Designing a minibinder against a DjlA N-terminal domain-containing protein

The target is a co-chaperone DjlA N-terminal domain-containing protein from Hyphomicrobiales.

Target sequence: MFDQLRRLLSDFTGEGEHDAFAVDDWRVAAAAMLVSLIGADGVATEREKTVLHDVLKARFSLDEAETADLMEAARRREADSIDLYGFTSVLKRSLDAEGRAGVVEMMWEIVFADGAAHELEDSIVWRAADLLGVSDRERVELKRRIAARVRPAGVEQV

Starting binder, 73 residues: SSSSEEELAADVAELEEIARRQARRNGPEDLELFEFIAAAAKELAGGNPQELMKIYIAAFIVLLVRQVRRARQ

Structure prediction before any mutation:
């Protein structure tokens, strides 16, 4: 079972996707907040979507293609945030503290499957651990323990 | 069945839906991968909701990592 998951991660080549804006881009965060606001009562109207599009285009000096990419990145970020919150909410009511720490451990196992954690992966694990109520000390301890397993020659190295 | 069993089954179904939504956002390859894993998990777990929960937790985490790695370039 775990070997199948490791194989799936090993098959990940890191092929590029069409993403004009980085996940941590502050413009994506600002746009995601605005998307959330116009959809707060359910479905944003076509007028609201047009106004948001025009505001983002003007404020960030974007062409049409860049504005469309920003809007898509913002929608994706909002959806990901909702699903991460939903995921951790289920786990908080279904698992005790040891179980929730075990989920954070599993996150590090999957992230380190190819030998290294990158800044974006680190950020996602940290956010999930915060939502699950796993202490900062335990998060660091789990990360170091799992990283050491992937690098067997570095057992005592800092 | 007990309400505890019904609550666990509901939690498992919710995790499955969350993972499927993530897979769909990732793209058709990840959706196909998730549906294969979900079908295999249901057969292998033999209806054990705790085992299904573990599998859907891992599946969601794998899908998140795959999304991040595509953005990493």

All structures and binding outcomes here are computed, and none is measured.

Q: Does the R21K mutant of the binder bind the target less well than its parent, meaning the best design so far?

A: No, it is predicted to bind about as well. R21, on the binder's first helix, forms a salt bridge with target D83, while K21 hardly reaches that residue. The pose shifts, and binder I18 and R25 also lose their contacts with D83. These losses carry no clear cost, which suggests that the bridge from position 21 is dispensable. The starting design remains the parent.

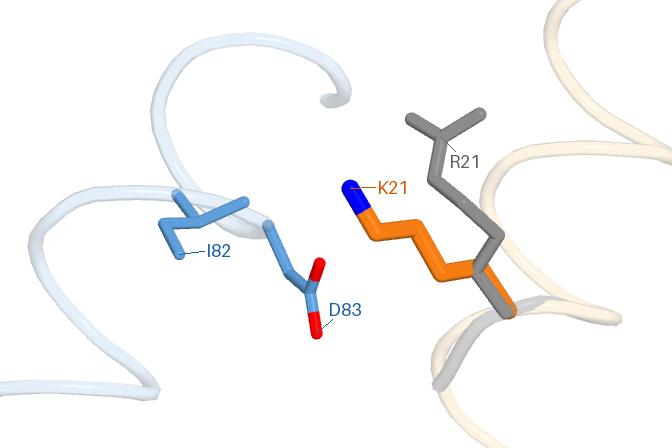
R21K near target I82 and D83, with the old binder laid onto the new pose, the old side chain in gray, the new one in orange and target residues in blue. Here and below, any dashes link polar atoms that lie close in one sampled model; the description keeps to bonds found in a majority of the models.

Q: What does R21Y do to the binding of the binder?

A: It impairs predicted binding. Tyrosine cannot form the salt bridge with target D83, and the mutant has no reliable docked structure. Lysine also gives up that bridge and is tolerated, so the likelier problem is the loss of positive charge near an acidic patch, or the bulk of a rigid ring. R21 stays.

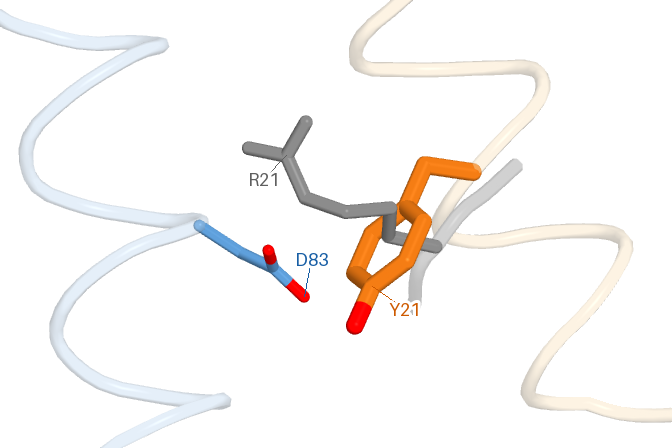
R21Y beside target D83.

Q: Is there any binding penalty from I18M, I57L, R66Q and V68S together?

A: Yes, a large predicted penalty, and the complex cannot be modelled with confidence. In the parent, I18 on the first helix rests against target D83, G86 and F87. On the third helix, I57 sits among target F87, L91, V103 and M106, V68 meets target L120, E121 and I124, and R66 has no stable contact. The mutant reshapes two hydrophobic side chains and makes another polar, but the cost cannot be assigned to any one substitution. None is kept.

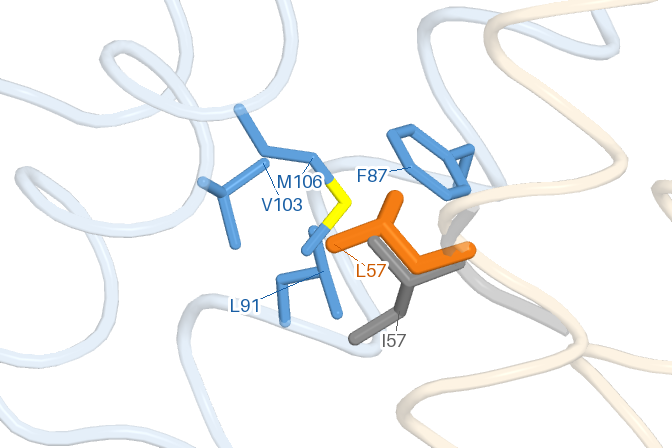
I57L among target F87, L91, V103 and M106, with the mutant laid onto the parent's pose.

Q: Does combining R21P, F60G, I61V and R69N bring about stronger binding than the parent's?

A: No, modelled binding weakens sharply, and no dependable pose emerges. On the parent's third helix, F60 lies against target L84 and F87, and I61 against target F87, M106, M107 and I110. R69 forms salt bridges with target D114 and E121 and a hydrogen bond to the backbone of target V111. Glycine and valine offer less hydrophobic surface, asparagine lacks arginine's charge and reach, and proline at 21 may distort the first helix. Any of these could contribute, and the set is dropped.

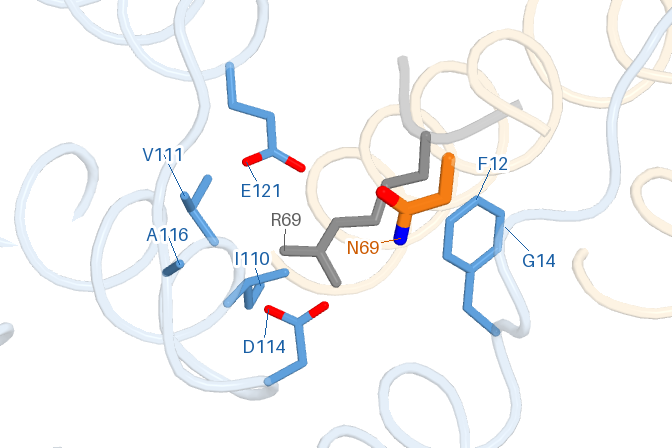
R69N with target F12, G14, I110, V111, D114, A116 and E121, the mutant laid onto the parent's pose.

Q: What does I57F do to the binder's affinity for the target?

A: It lowers predicted affinity greatly. I57 occupies a hydrophobic pocket lined by target F87, L91, V103 and M106, and with phenylalanine there the binder finds no convincing placement. Both side chains are nonpolar, so shape is the probable cause: the pocket seems to fit isoleucine too closely to admit a ring. I57 is retained.

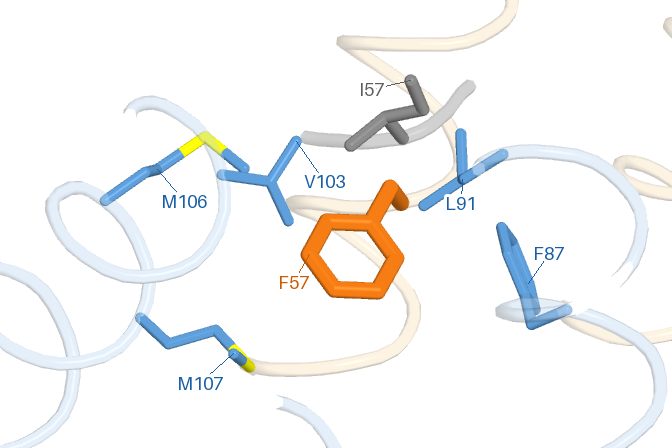
I57F among target F87, L91, V103, M106 and M107.

Q: Should the mutant with E14K, R25H, L33R and I57L be considered a gain-of-binding variant?

A: No, it is predicted to lose a great deal of binding, and its pose is uncertain. On the parent's first helix, E14 touches target V90 and pairs with target R93, so lysine would bring like charges together. R25 touches target A79 and forms salt bridges with target D80 and D83, which the shorter, mostly neutral histidine would struggle to keep. L33, on the second helix, has no lasting target contact. I57L again appears in a poor mutant, but always with other changes, so its own effect is unknown. The parent is unchanged.

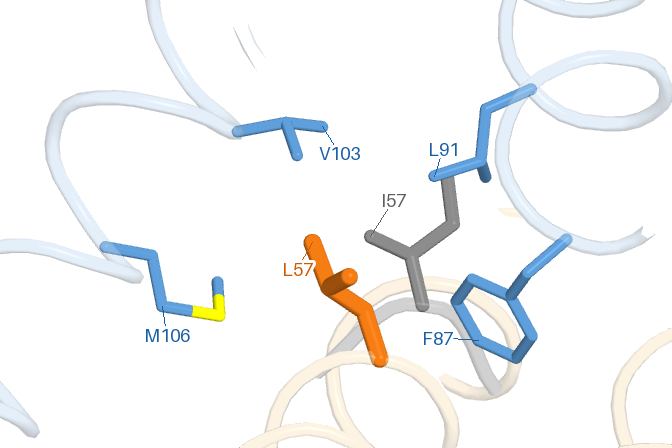
I57L beside target F87, L91, V103 and M106.

Q: Does the A58M mutant bind less well than the parent?

A: No, just about as well in the model. A58, on the third helix, only grazes target M106 and I110. The longer methionine settles against M106, and binder A71 gains a contact with target V23. The added packing brings no clear benefit, perhaps because it lies at the rim of the hydrophobic patch. A58M is not carried forward.

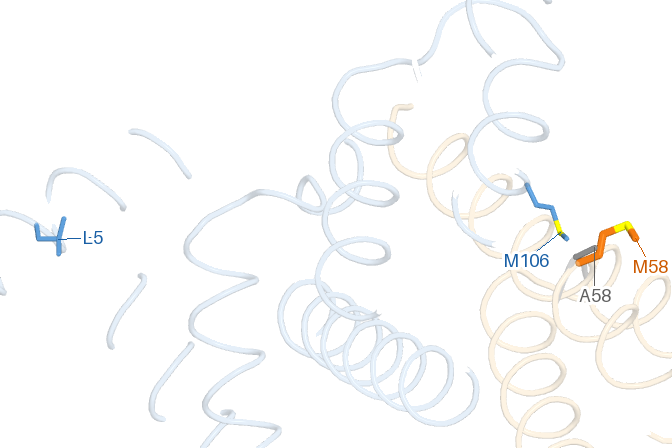
A58M near target L5 and M106.

Q: How do D11E, L15F, I61L and R70K together affect binding?

A: They severely impair predicted binding, leaving no trustworthy pose. The parent's D11, on the first helix, touches target V90, forms a salt bridge with target R93 and hydrogen-bonds to target S94. L15 lies on target F87 and V90, I61 sits in the hydrophobic patch, and R70 on the third helix makes no steady contact. Each substitution keeps its charge or nonpolar character, so length and branching may matter here, though the effects are not separated. All are discarded.

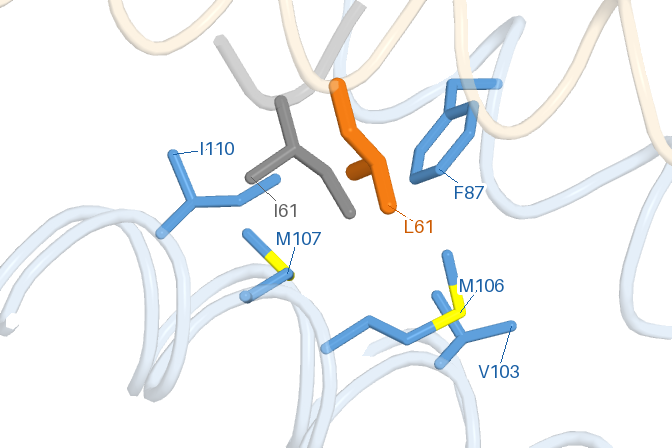
I61L among target F87, V103, M106, M107 and I110.

Q: Does any binding penalty come with Q22D, R25L, F60Y and I61V?

A: Yes, a heavy one is predicted, and the binder's position becomes uncertain. Q22, on the first helix, only brushes target D80 and D83. Aspartate there adds a negative charge near those acids just as R25L removes the positive charge that pairs with them, so repulsion is a plausible cause. F60Y adds a hydroxyl near target L84, and I61V trims a side chain in the hydrophobic patch. The result judges only the combination, which is not kept.

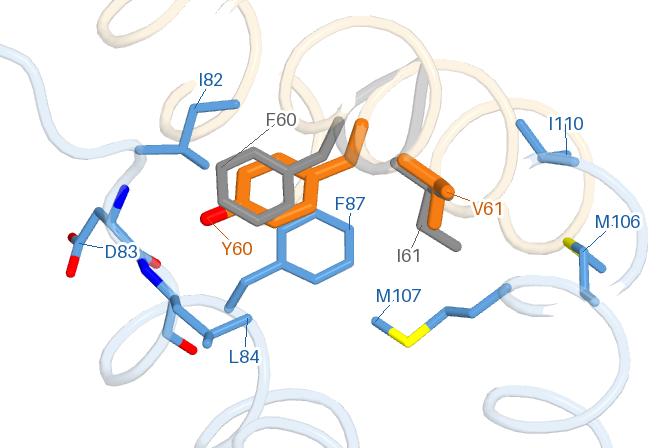
I61V and F60Y with target I82, D83, L84, F87, M106, M107 and I110.

Q: Does F60Y alone bring about stronger binding than the parent's?

A: Yes, stronger binding is predicted. Phenylalanine packs against target L84 and F87. Tyrosine keeps the ring against F87 and adds a hydrogen bond to the backbone of L84, which probably explains the gain. The preceding mutant's poor result therefore seems to come from its other substitutions, or from how they combine. The F60Y mutant becomes the parent.

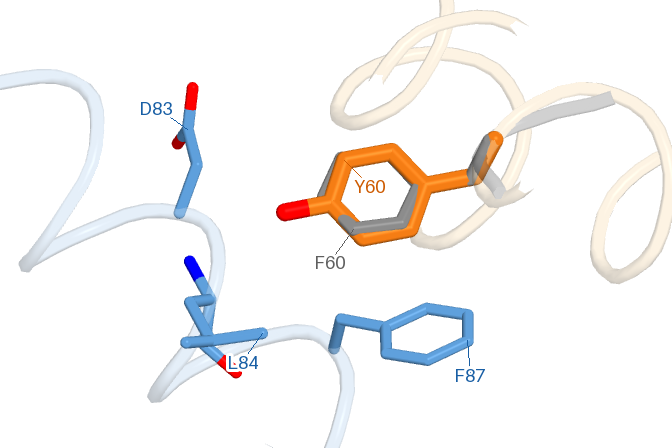
F60Y beside target D83, L84 and F87.

Q: What does V68A do to affinity for the target?

A: It raises the computed affinity. Valine touches target L120, E121 and I124. Alanine keeps L120 and E121, while binder L64, one turn away, now packs against I124. The smaller side chain may let the third helix sit more comfortably, and alanine also favors helices more than valine does. Serine at 68 appears only in a poor multiple mutant, so it is unclear whether small size alone is enough. V68A joins F60Y in the parent.

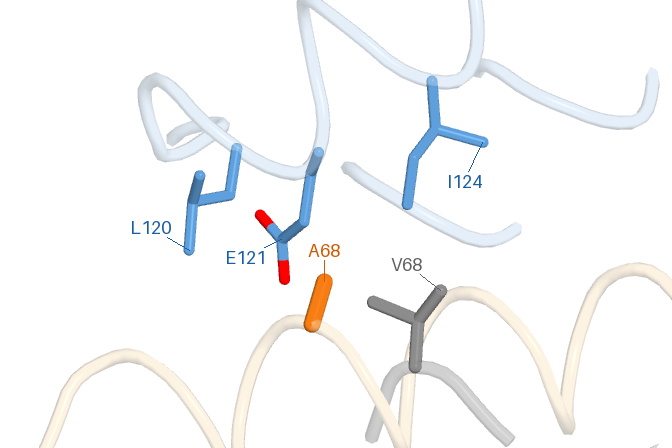
V68A near target L120, E121 and I124.

Q: Should the mutant carrying S3P, L15I, A40E and A58K count as a gain-of-binding variant?

A: Yes, it gains binding in the prediction. I15 keeps leucine's contacts with target F87 and V90. A58 touches target F2 in this parent, whereas K58 lies against target M106, presumably through the nonpolar part of its side chain. Position 3 on the first helix and position 40 on the second have no stable target contact before or after. Elsewhere, binder R69 gains packing with target D114, while binder M53 loses target S94 and binder I57 loses target V103. This mixed exchange does not clearly explain the gain, and no single substitution can take the credit. All four pass into the new parent.

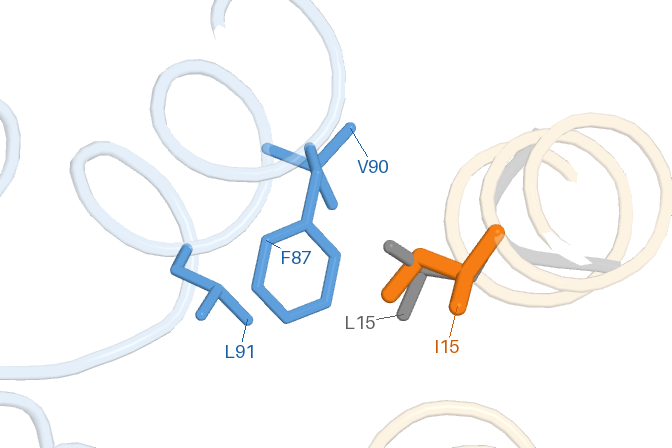
L15I beside target F87, V90 and L91.

Q: Does the R72Y mutant bind the target less well than the parent?

A: No, its predicted binding is much the same. In this parent, R72 at the end of the third helix only skims target H118 and L120. Tyrosine lies against both, and against target E121 as well. As with A58M, more contact at the edge of the site does not yield a better design. R72 stays.

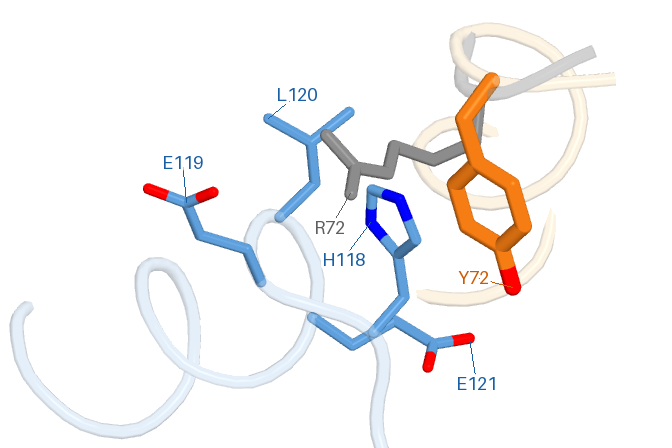
R72Y near target H118, E119, L120 and E121.

Q: What effect does R25N have on binding?

A: It greatly impairs modelled binding. R25 packs against target A79 and D80 and forms salt bridges with D80 and D83. The short, neutral asparagine loses those bridges and makes only glancing contact with target R76 and D80. This acidic patch appears to need a long, positively charged partner, which also fits the poor multiple mutants containing R25H and R25L. The parent keeps R25.

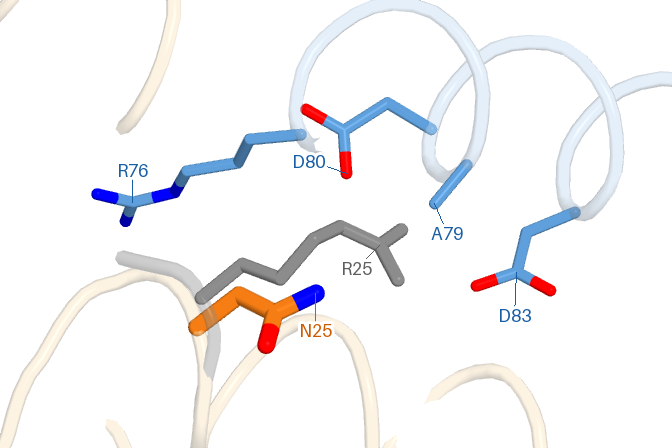
R25N with target R76, A79, D80 and D83.

Q: Is there a binding penalty from K42R?

A: None is predicted, and no bonus either. Position 42 is on the second helix, where neither lysine nor arginine holds a contact with the target. The substitution preserves the charge away from the interface, so little change is unsurprising. It is not adopted.

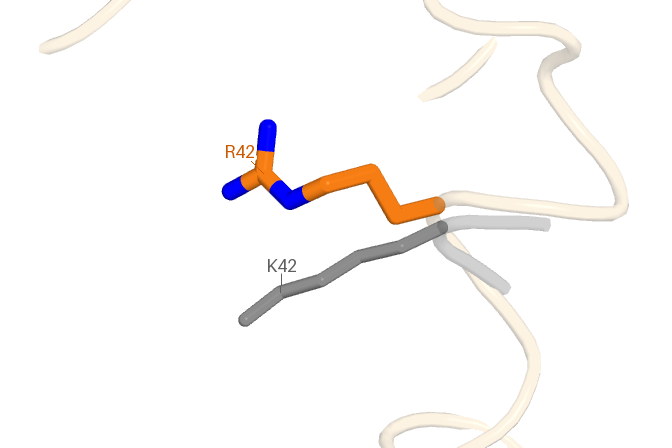
K42R, with no target residue close enough to be drawn.

Q: Does A9E bring about stronger binding than the parent's?

A: No, computed binding roughly matches the parent's. Although position 9 is on the first helix, neither alanine nor glutamate there engages the target. The new negative charge apparently has nothing on the target to attract or repel. A9 remains.

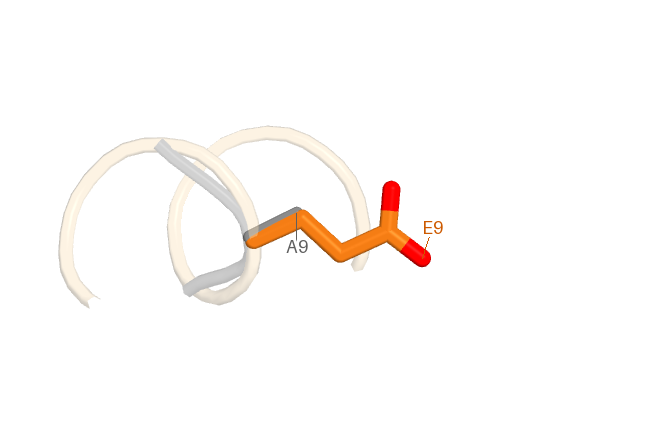
A9E, with no target residue near enough to show.

Q: What does A39R do to the binder's affinity?

A: Nothing meaningful; predicted affinity holds steady. A39 on the second helix has no regular contact with the target, and even the long arginine finds none. The parent stands.

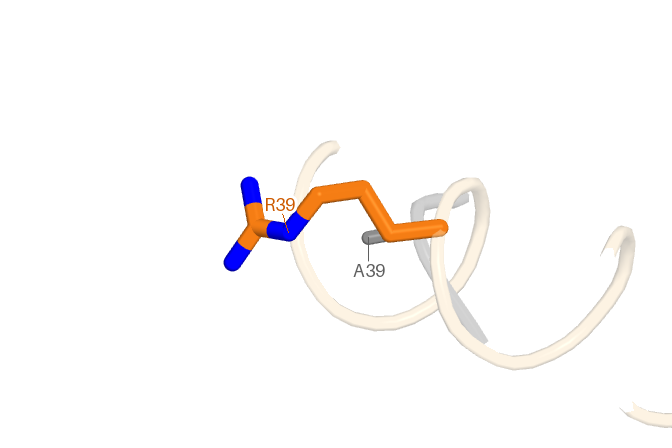
A39R, with no target residue within drawing range.

Q: Should F36E be considered a gain-of-binding variant?

A: No, it is neutral for predicted binding. Replacing an aromatic ring with an acid is a drastic chemical change, but neither makes a stable target contact from this second-helix position. The result says little about the stability of the binder's own fold. F36E is left out.

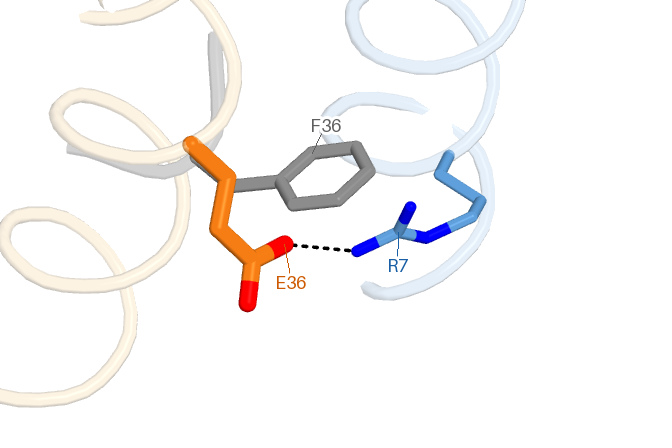
F36E near target R7, with the old binder laid onto the new pose.

Q: Does the mutant with E14A, I15S, Y60F and R72F bind less well than the parent?

A: Yes, far less well by prediction, and it has no credible pose. E14A removes the acid that pairs with target R93, and I15S puts a small polar group where isoleucine covers target F87 and V90. Y60F removes the hydroxyl that bonds to the backbone of target L84, undoing an earlier gain. R72F seems the least likely cause, since tyrosine is tolerated there, but the shares cannot be separated. None is kept.

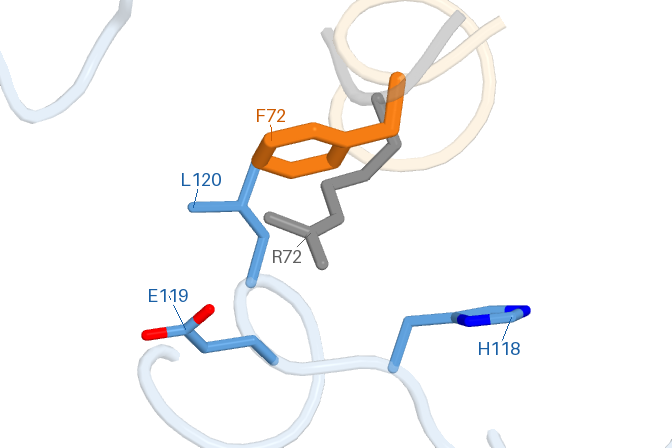
R72F near target H118, E119 and L120, with the mutant laid onto the parent's pose.

The best design overall carries S3P, L15I, A40E, A58K, F60Y and V68A. It is predicted to bind far better than the starting binder, and its interface is modelled with confidence.

Final binder: SSPSEEELAADVAEIEEIARRQARRNGPEDLELFEFIAAEAKELAGGNPQELMKIYIKAYIVLLVRQARRARQ

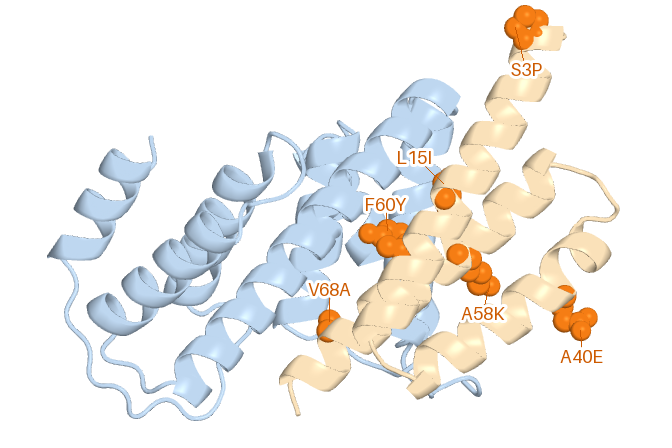
The final complex, with the target in pale blue, the binder in pale orange and side chains that differ from the start as orange spheres.

The predictions favor a binder that meets this target with its first and third helices, placing well-fitted nonpolar side chains between charged ends. Binder I15, I18 and I57 gather around target F87, while I61, V62 and V65 cover target I110 and L64 meets target I124. Single substitutions support isoleucine over phenylalanine at 57, tyrosine at 60 for its hydrogen bond to the target L84 backbone, and a small alanine at 68 against target L120.

Among the polar contacts, the clearest preference is for arginine at 25, facing target D80 and D83. Position 21 accepts arginine or lysine. The final model also pairs binder D11 and E14 with target R93, binder Q67 with target D80, and binder R69 with target D114 and E121, although none of these is tested alone.

The predictions argue against an aromatic ring at 21 or 57, a short neutral side chain at 25, and, in most cases, changing several interface residues at once. They show little reward for extra packing alone at 58 or 72, or for single changes at 9, 36, 39 and 42, which hold no steady contact with the target.